# Nanobody mutations against a Kazal-like domain-containing protein

Target, a Kazal-like domain-containing protein: MSRAPVAEGGMCGGIAGFQCGEGLSCVMPAGACKTVADASGICRKRPQACTMDYRPVCGCDGKTYGNACSAAGQGVSVAHEGECKAS

Starting nanobody, numbered sequentially along the chain: QVQLQESGGGSVQAGGSLRLSCVASGSTSRILIRDWYRQAPGKQRELVAGIDRGGVTQYGDFVKGRFTISRDNAKNTVYLQMDSLKPEDTAVYYCAAVVDRSYVLTNLYWGHGTQVTVSS

The predicted pose of the binder on its target:
């Protein structure tokens, strides 16, 4: 059975698969998607606007983002800082 | 910015109990989630239990009501009460903390681990 959506700042993901409420995304800790199964994250509002600074991160989706804010705007957690490695 | 130290591990016979503790220090006001993980030789590290600031808990499926996570915020400490222990529970147990770095990033910090050994 689905549980009630998790509010901003609440625990999401994990074994229980807690789902964030409308307009929120589950932000996993940097690197967790590559290092642990069933990591827990925190429900956060997606940022509406980001600076243009280039401090790239590799998203858990395998895409390079210009900065962490840009990844968060797409609801994507960070796999590691820096650009993704070419495969 | 956050240091975690486990204690309370040791050896016990099957059916016995242990209580693990994890003390946090450093930027503890930024801790959002406290977790316990475990890792047996040759296996990947797996979630045992977690608790968020609001007191919402979760447990790995293998726990089946045998373990309880709790906390004492005044001491910056979380506990894992482990009852009805089985040889399969033998592992190094790690506490972990999900820590707010910025609104768009969090970090996962780890303790050093404490060995739990359950003999049949």
């Amino acid at each position: 059975m689905s549980r009630a959506p998790v509010a901003e700042g609440g625990m999401c993901g994990g074994i229980a698969g807690f789902q964030c409420g409308e307009g929120l995304s589950c932000v996993m800790p940097a690197g967790a998607c590559k290092t642990v199964a069933d990591a827990s994250g925190i429900c956060r509002k997606r940022p509406q606007a980001c600076t243009m600074d280039y401090r790239p991160v590799c998203g858990c989706d395998g895409k390079t983002y210009g900065n962490a804010c840009s990844a968060a705007g797409q609801g994507v957690s960070v796999a590691h800082e820096g650009e993704c490695k070419a495969s | 910015q956050v240091q975690l130290q486990e204690s309370g591990g040791g050896s016990v016979q099957a059916g016995g109990s242990l209580r693990l503790s994890c003390v946090a220090s450093g930027s503890t006001s930024r801790i959002l989630i406290r977790d316990w993980y475990r890792q047996a030789p040759g296996k990947q590290r797996e979630l045992v239990a977690g608790i968020d600031r609001g007191g919402v808990t979760q447990y790995g499926d293998f726990v089946k009501g045998r373990f309880t996570i709790s906390r004492d915020n005044a001491k910056n400490t979380v506990y894992l009460q482990m009852d009805s222990l089985k040889p399969e529970d033998t592992a190094v147990y790690y506490c972990a903390a999900v820590v707010d770095r910025s609104y768009v990033l969090t970090n996962l910090y780890w303790g050093h681990g404490t060995q739990v050994t359950v003999s049949s």

All structures and binding outcomes here are computational predictions, and none has been measured.

## p.Val104Met

Binder Val104, in CDR3, touches target Pro47 and helix residues Ala68, Cys69 and Ala72. What does a longer methionine do?

Predicted binding is about the same. Met104 also reaches target Val27 and Arg44, but binder Tyr103 loses its hydrogen bonds, which may cancel the gain.

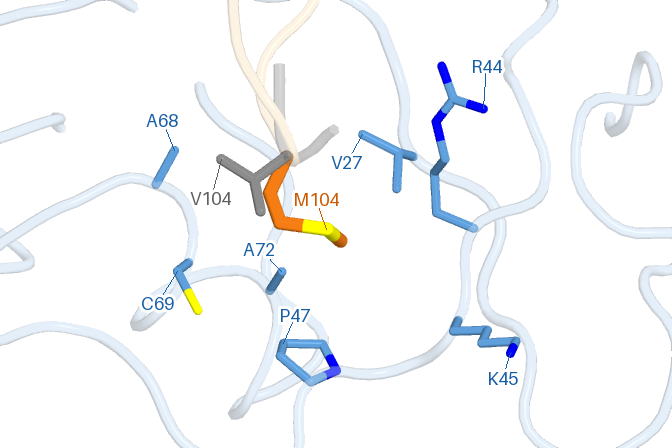
p.Val104Met near target Val27, Arg44 and Ala68, with the old side chain gray, the new one orange and target residues blue. Only one of the repeated predictions is pictured each time, with dashes for its possible hydrogen bonds; only those that persist from model to model count as bonds in the text.

## p.Gly50Arg

Binder Gly50, in CDR2, only grazes target Met11. How does arginine fare here?

It is predicted to destabilize the complex greatly. Arg50 contacts target Met11 and Ser40, but binder Ile33, Leu47 and Asp52 lose contacts. The large side chain probably crowds its neighbors.

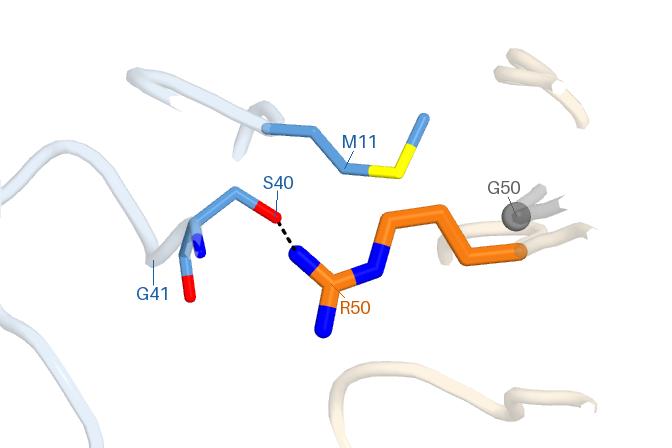
p.Gly50Arg beside target Met11, Ser40 and Gly41.

## p.Tyr103Met

In CDR3, binder Tyr103 lies against target Glu8, Arg44 and Lys45, hydrogen-bonding to Glu8 and the Lys45 backbone. What follows from substituting methionine?

Predicted binding hardly changes, although Met103 merely brushes target Arg44. The tyrosine's bonds may add little, or new contacts from binder Arg45 to target Val36 and Ala37 may compensate.

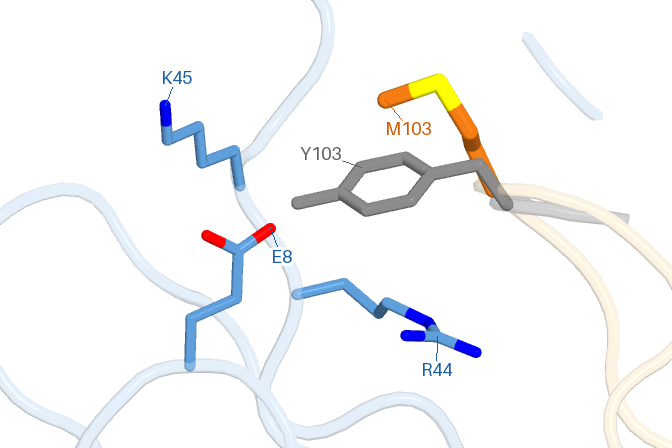
p.Tyr103Met with target Glu8, Arg44 and Lys45.

## p.Asp52Trp

Binder Asp52, in CDR2, touches target Met11 and hydrogen-bonds to its backbone. What is the effect of tryptophan?

The complex is predicted to be similarly stable. Trp52 covers target Gly9, Gly10 and Met11 and bonds to the Gly9 backbone, apparently an even trade.

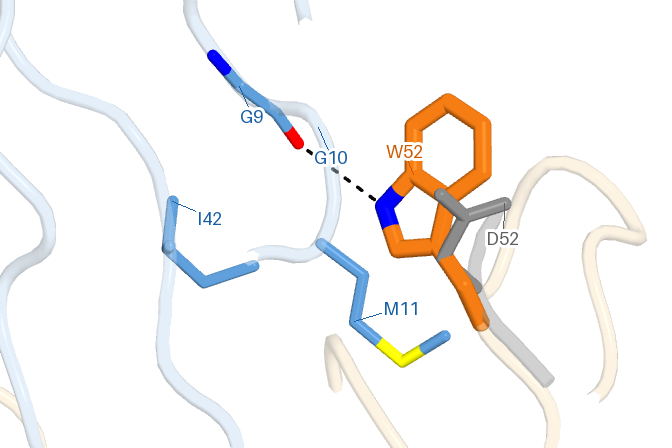
p.Asp52Trp with target Gly9, Gly10 and Met11.

## p.Tyr59Gly

Binder Tyr59, in CDR2, scarcely meets target Ile15. What happens without its side chain?

Predicted binding is stronger, and this variant becomes the working design. Gly59 remains peripheral, while binder framework residues Gln44 and Arg45 gain contacts at target Val36 and Ala37. The nanobody may settle differently, but similar Arg45 contacts accompanied p.Tyr103Met without benefit, so the cause is unclear.

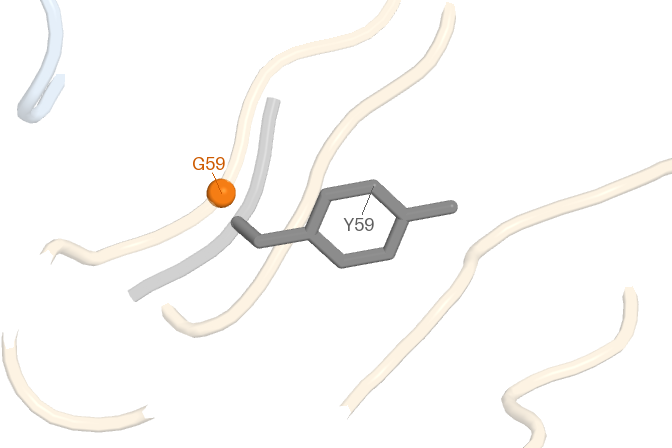
p.Tyr59Gly, with no target residue near enough to draw.

## p.Val104Pro

Binder Val104 now rests on target Ala68, Cys69 and Ala72. How does a rigid proline compare?

No real change in binding is predicted. Pro104 keeps target Ala68 and Ala72, while binder Tyr103 leaves target Glu8 and Lys45 for Pro47. Another small nonpolar residue seems to serve equally well.

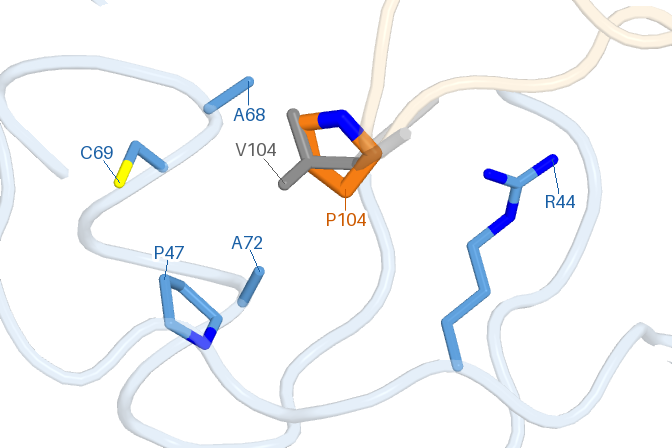
p.Val104Pro near target Ala68, Cys69 and Ala72.

## p.Val56Ile

In CDR2, binder Val56 lightly touches target Arg3, Met11 and Phe18. What does an extra carbon do?

Predicted stability stays level. Ile56 sits against target Phe18, a suitable hydrophobic partner, but the added contact is probably too small to matter.

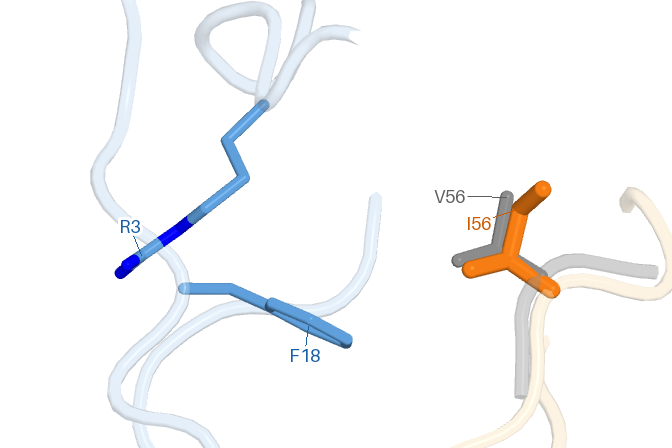
p.Val56Ile with target Arg3 and Phe18.

## p.Gly50Trp + p.Asp52Trp + p.Tyr103Arg

Binder Gly50 and Asp52 face target Met11, and binder Tyr103 meets target Glu8, Arg44 and Lys45. How do two tryptophans and an arginine fare together?

Predicted binding is far weaker, and no reliable pose emerges. Trp52 was tolerated alone, so crowding at position 50 is a plausible cause, though Arg103 beside the target's positive residues could contribute.

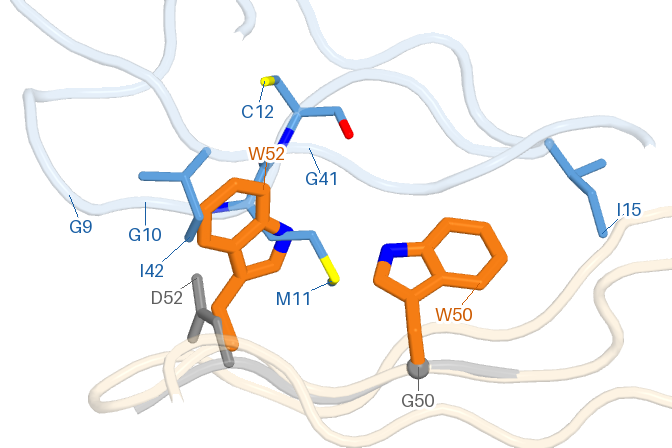
p.Gly50Trp and p.Asp52Trp, laid onto the earlier design's pose, near target Met11, Ile15 and Ile42.

## p.Ile33Tyr

Binder Ile33, in CDR1, nestles against target strand residues Met11, Ser40, Gly41 and Ile42. What does tyrosine do here?

The mutation is predicted to destabilize the complex. Tyr33 hydrogen-bonds to the target backbone at Ser40 and Gly41 but loses Ile42, and binder Leu47 and Gln58 lose contacts at target Gly14 and Ala16. A compact hydrophobic side chain probably fits better.

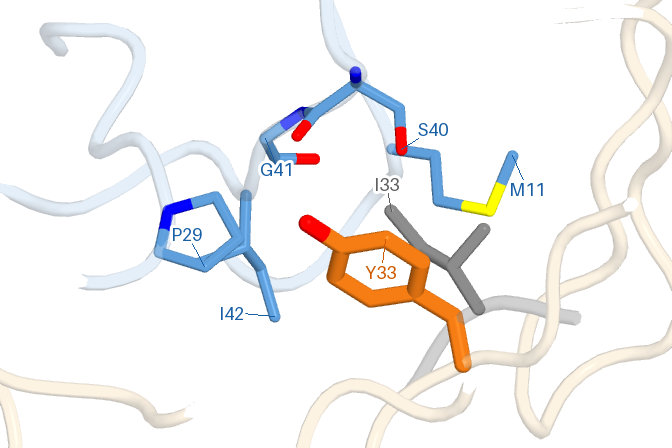
p.Ile33Tyr with target Met11, Ser40, Gly41 and Ile42.

## p.Tyr103Asp + p.Val104Ile + p.Leu105Ile

Binder Tyr103 bonds to target Glu8 and Lys45, binder Val104 lies on the target helix, and binder Leu105 touches target Ala68 and Val78. What comes of changing this whole stretch?

Predicted binding holds steady. Asp103 only skims target Arg44, Ile104 keeps Ala68 and Cys69, and Ile105 keeps Ala68. The tyrosine again looks dispensable, although opposing effects could be hidden.

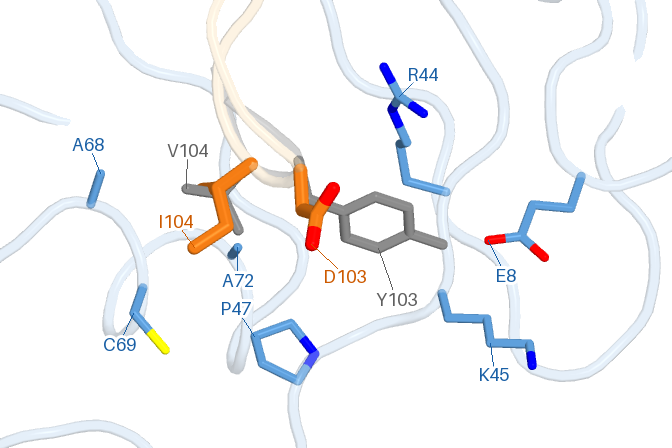
p.Tyr103Asp and p.Val104Ile near target Glu8, Arg44 and Ala68.

## p.Leu108Ile

Binder Leu108, in CDR3, leans on target loop residue Pro29. How does its isomer compare?

The two are predicted to bind about equally. Ile108 still touches target Pro29 and presumably offers a similar nonpolar surface.

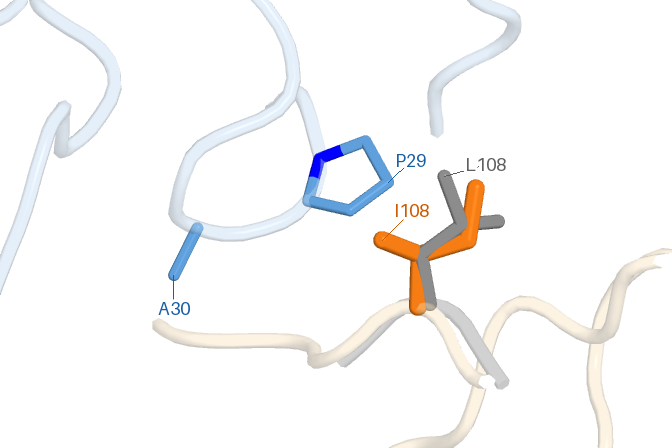
p.Leu108Ile beside target Pro29 and Ala30.

## p.Leu108Glu

What if binder Leu108, against target Pro29, becomes glutamate?

Weaker binding is predicted. Glu108 keeps the contact, so chemistry is the likely reason: a proline ring offers a carboxylate nothing to pair with.

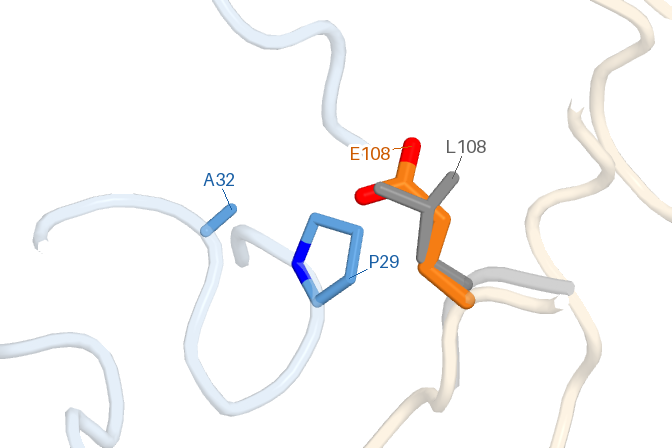
p.Leu108Glu beside target Pro29 and Ala32.

## p.Val104Phe

Binder Val104 sits on target Ala68, Cys69 and Ala72. What does an aromatic ring do there?

It is predicted to stabilize the complex and joins the working design. Phe104 keeps those contacts and adds target Arg44 and Pro47, while binder Tyr103 gains a backbone hydrogen bond to that arginine. Methionine had similar reach without benefit, so the flat, rigid ring probably matters.

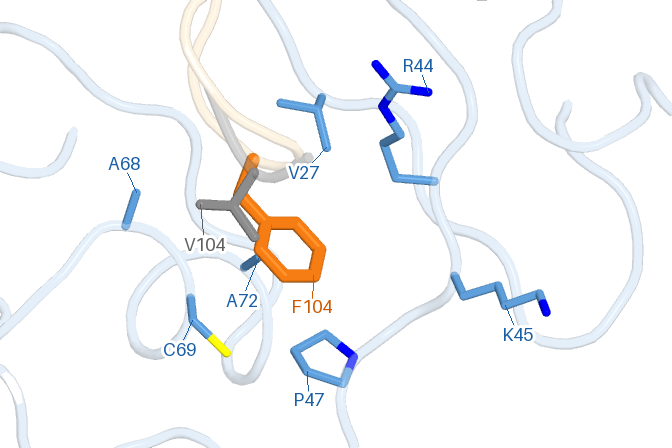
p.Val104Phe among target Arg44, Pro47, Ala68, Cys69 and Ala72.

## p.Phe104Ile

Binder Phe104 spans target Arg44, Pro47 and the helix. How does isoleucine compare?

Predicted binding is weaker. Ile104 holds the helix but loses target Arg44 and Pro47, supporting the idea that the ring fills this site better.

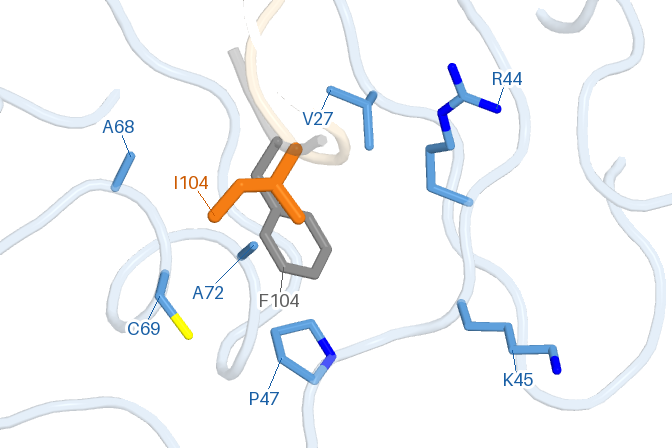
p.Phe104Ile among target Arg44, Pro47 and Ala68.

## p.Thr106Ile

Binder Thr106, in CDR3, makes a backbone-to-backbone hydrogen bond with target Ala30. What changes with isoleucine?

Predicted stability is essentially unchanged. Ile106 keeps the bond and adds contacts with target Val27, Met28, Pro29 and Ile42. Why this hydrophobic match brings no gain is unclear.

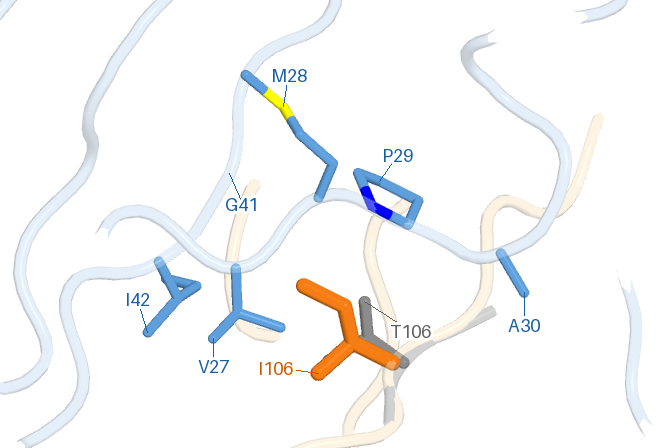
p.Thr106Ile with target Val27, Met28, Pro29, Ala30 and Ile42.

## p.Asn107Leu

Binder Asn107, in CDR3, just grazes target Pro29, Ala30 and Glu81. Does leucine make a difference?

Not to predicted binding. Leu107 is equally peripheral, so its hydrophobic side chain probably has little to bury.

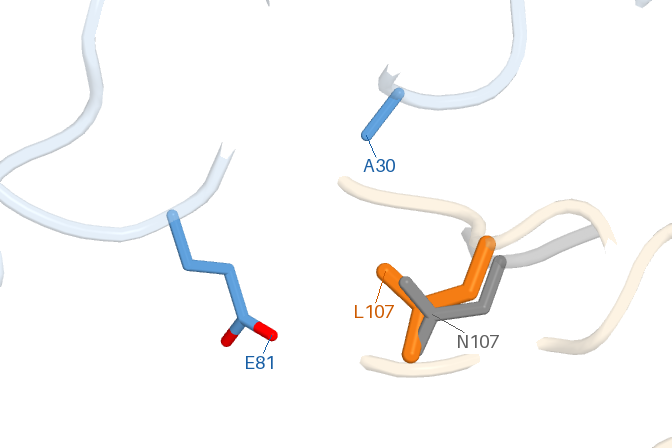
p.Asn107Leu near target Ala30 and Glu81.

## p.Arg30Ser

Binder Arg30, in CDR1, has no consistent contact with the target. What does removing its charge do?

The complex is predicted to be about as stable. Ser30 also stays clear of the target, which likely explains the result.

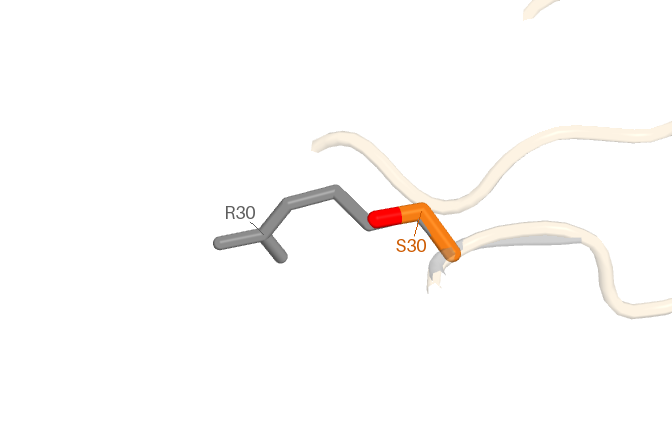
p.Arg30Ser, with no target residue close enough to show.

## p.Asp35Glu + p.Leu105Ile + p.Thr106Ile

Binder Asp35, in CDR1, barely reaches target Ser40. Binder Leu105 touches target Val78 and Glu81, and binder Thr106 bonds to target Ala30. How does this combination fare?

Predicted binding is stronger, and all three mutations enter the working design. The longer Glu35 hydrogen-bonds to target Ser40, and Ile105 trades Val78 for Ala68. Ile106 keeps its backbone bond and covers target Val27, Met28, Pro29, Gly41 and Ile42. Polar reach and nonpolar packing may cooperate, but Ile106 alone was neutral and the others are untested singly, so none can take the credit.

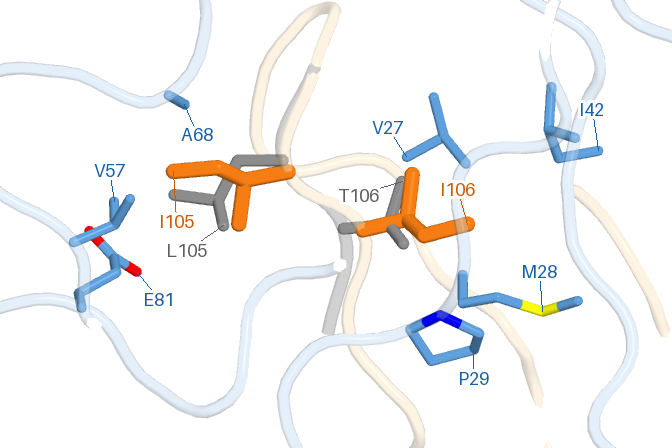
p.Leu105Ile and p.Thr106Ile with target Val27, Pro29, Ile42, Ala68 and Glu81.

## p.Arg101Lys

Binder Arg101, in CDR3, forms a salt bridge with target Glu81. How does lysine compare?

Predicted binding is much the same, so arginine stays. Lys101 preserves the bridge, suggesting that either positive side chain will do.

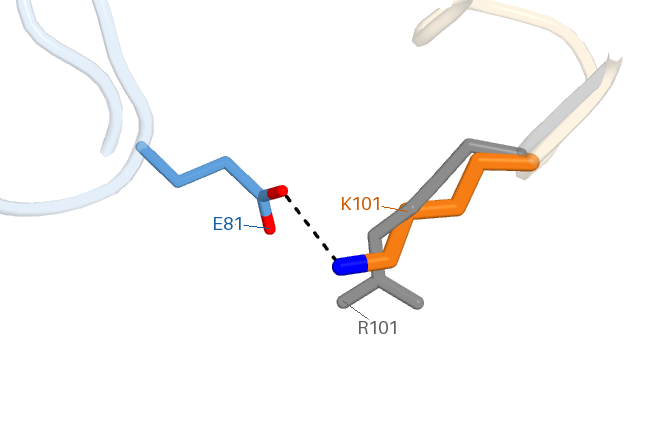
p.Arg101Lys with target Glu81.

## The final design

The best design carries p.Asp35Glu + p.Tyr59Gly + p.Val104Phe + p.Leu105Ile + p.Thr106Ile. It has a confidently modelled interface and is predicted to bind far more strongly than the starting nanobody.

Final sequence: QVQLQESGGGSVQAGGSLRLSCVASGSTSRILIREWYRQAPGKQRELVAGIDRGGVTQGGDFVKGRFTISRDNAKNTVYLQMDSLKPEDTAVYYCAAVVDRSYFIINLYWGHGTQVTVSS

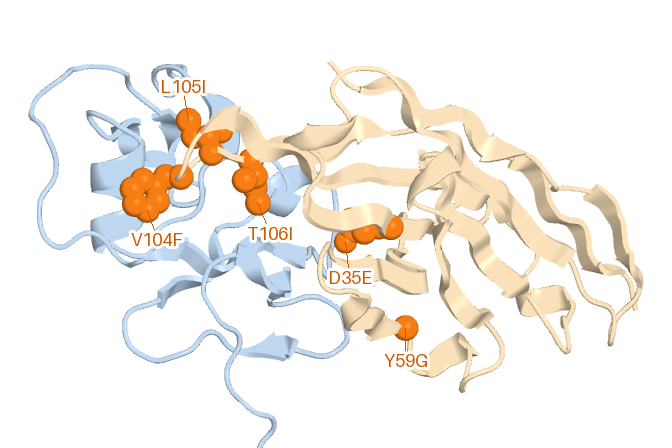
The final complex, with the target pale blue, the binder pale orange and side chains that differ from the start as orange spheres.

## What this target wants from a binder

In CDR3, the predictions favor phenylalanine at binder position 104, between the target helix, Arg44 and Pro47, and a nonpolar residue at 108 by target Pro29. Isoleucines at 105 and 106 are favored as a set with Glu35. Binder Asp100 and Arg101 pair with target Arg44 and Glu81, though neither charge was tested by removal.

Around target Met11 and Ser40, the predictions favor compact Ile33 and side-chain-free Gly50 in the binder. Binder Gln58, never mutated, hydrogen-bonds to target Ser40 and the Ile15 and Ala16 backbone, while framework Tyr37 and Trp110 cover target Val36. Glycine is preferred to tyrosine at binder position 59, for uncertain reasons.

Binder positions 30, 52, 56, 103 and 107 tolerate the single mutations tried. The predictions argue against bulk at 50, tyrosine at 33, negative charge at 108 and giving up the ring at 104. They also show that extra contacts alone need not strengthen predicted binding.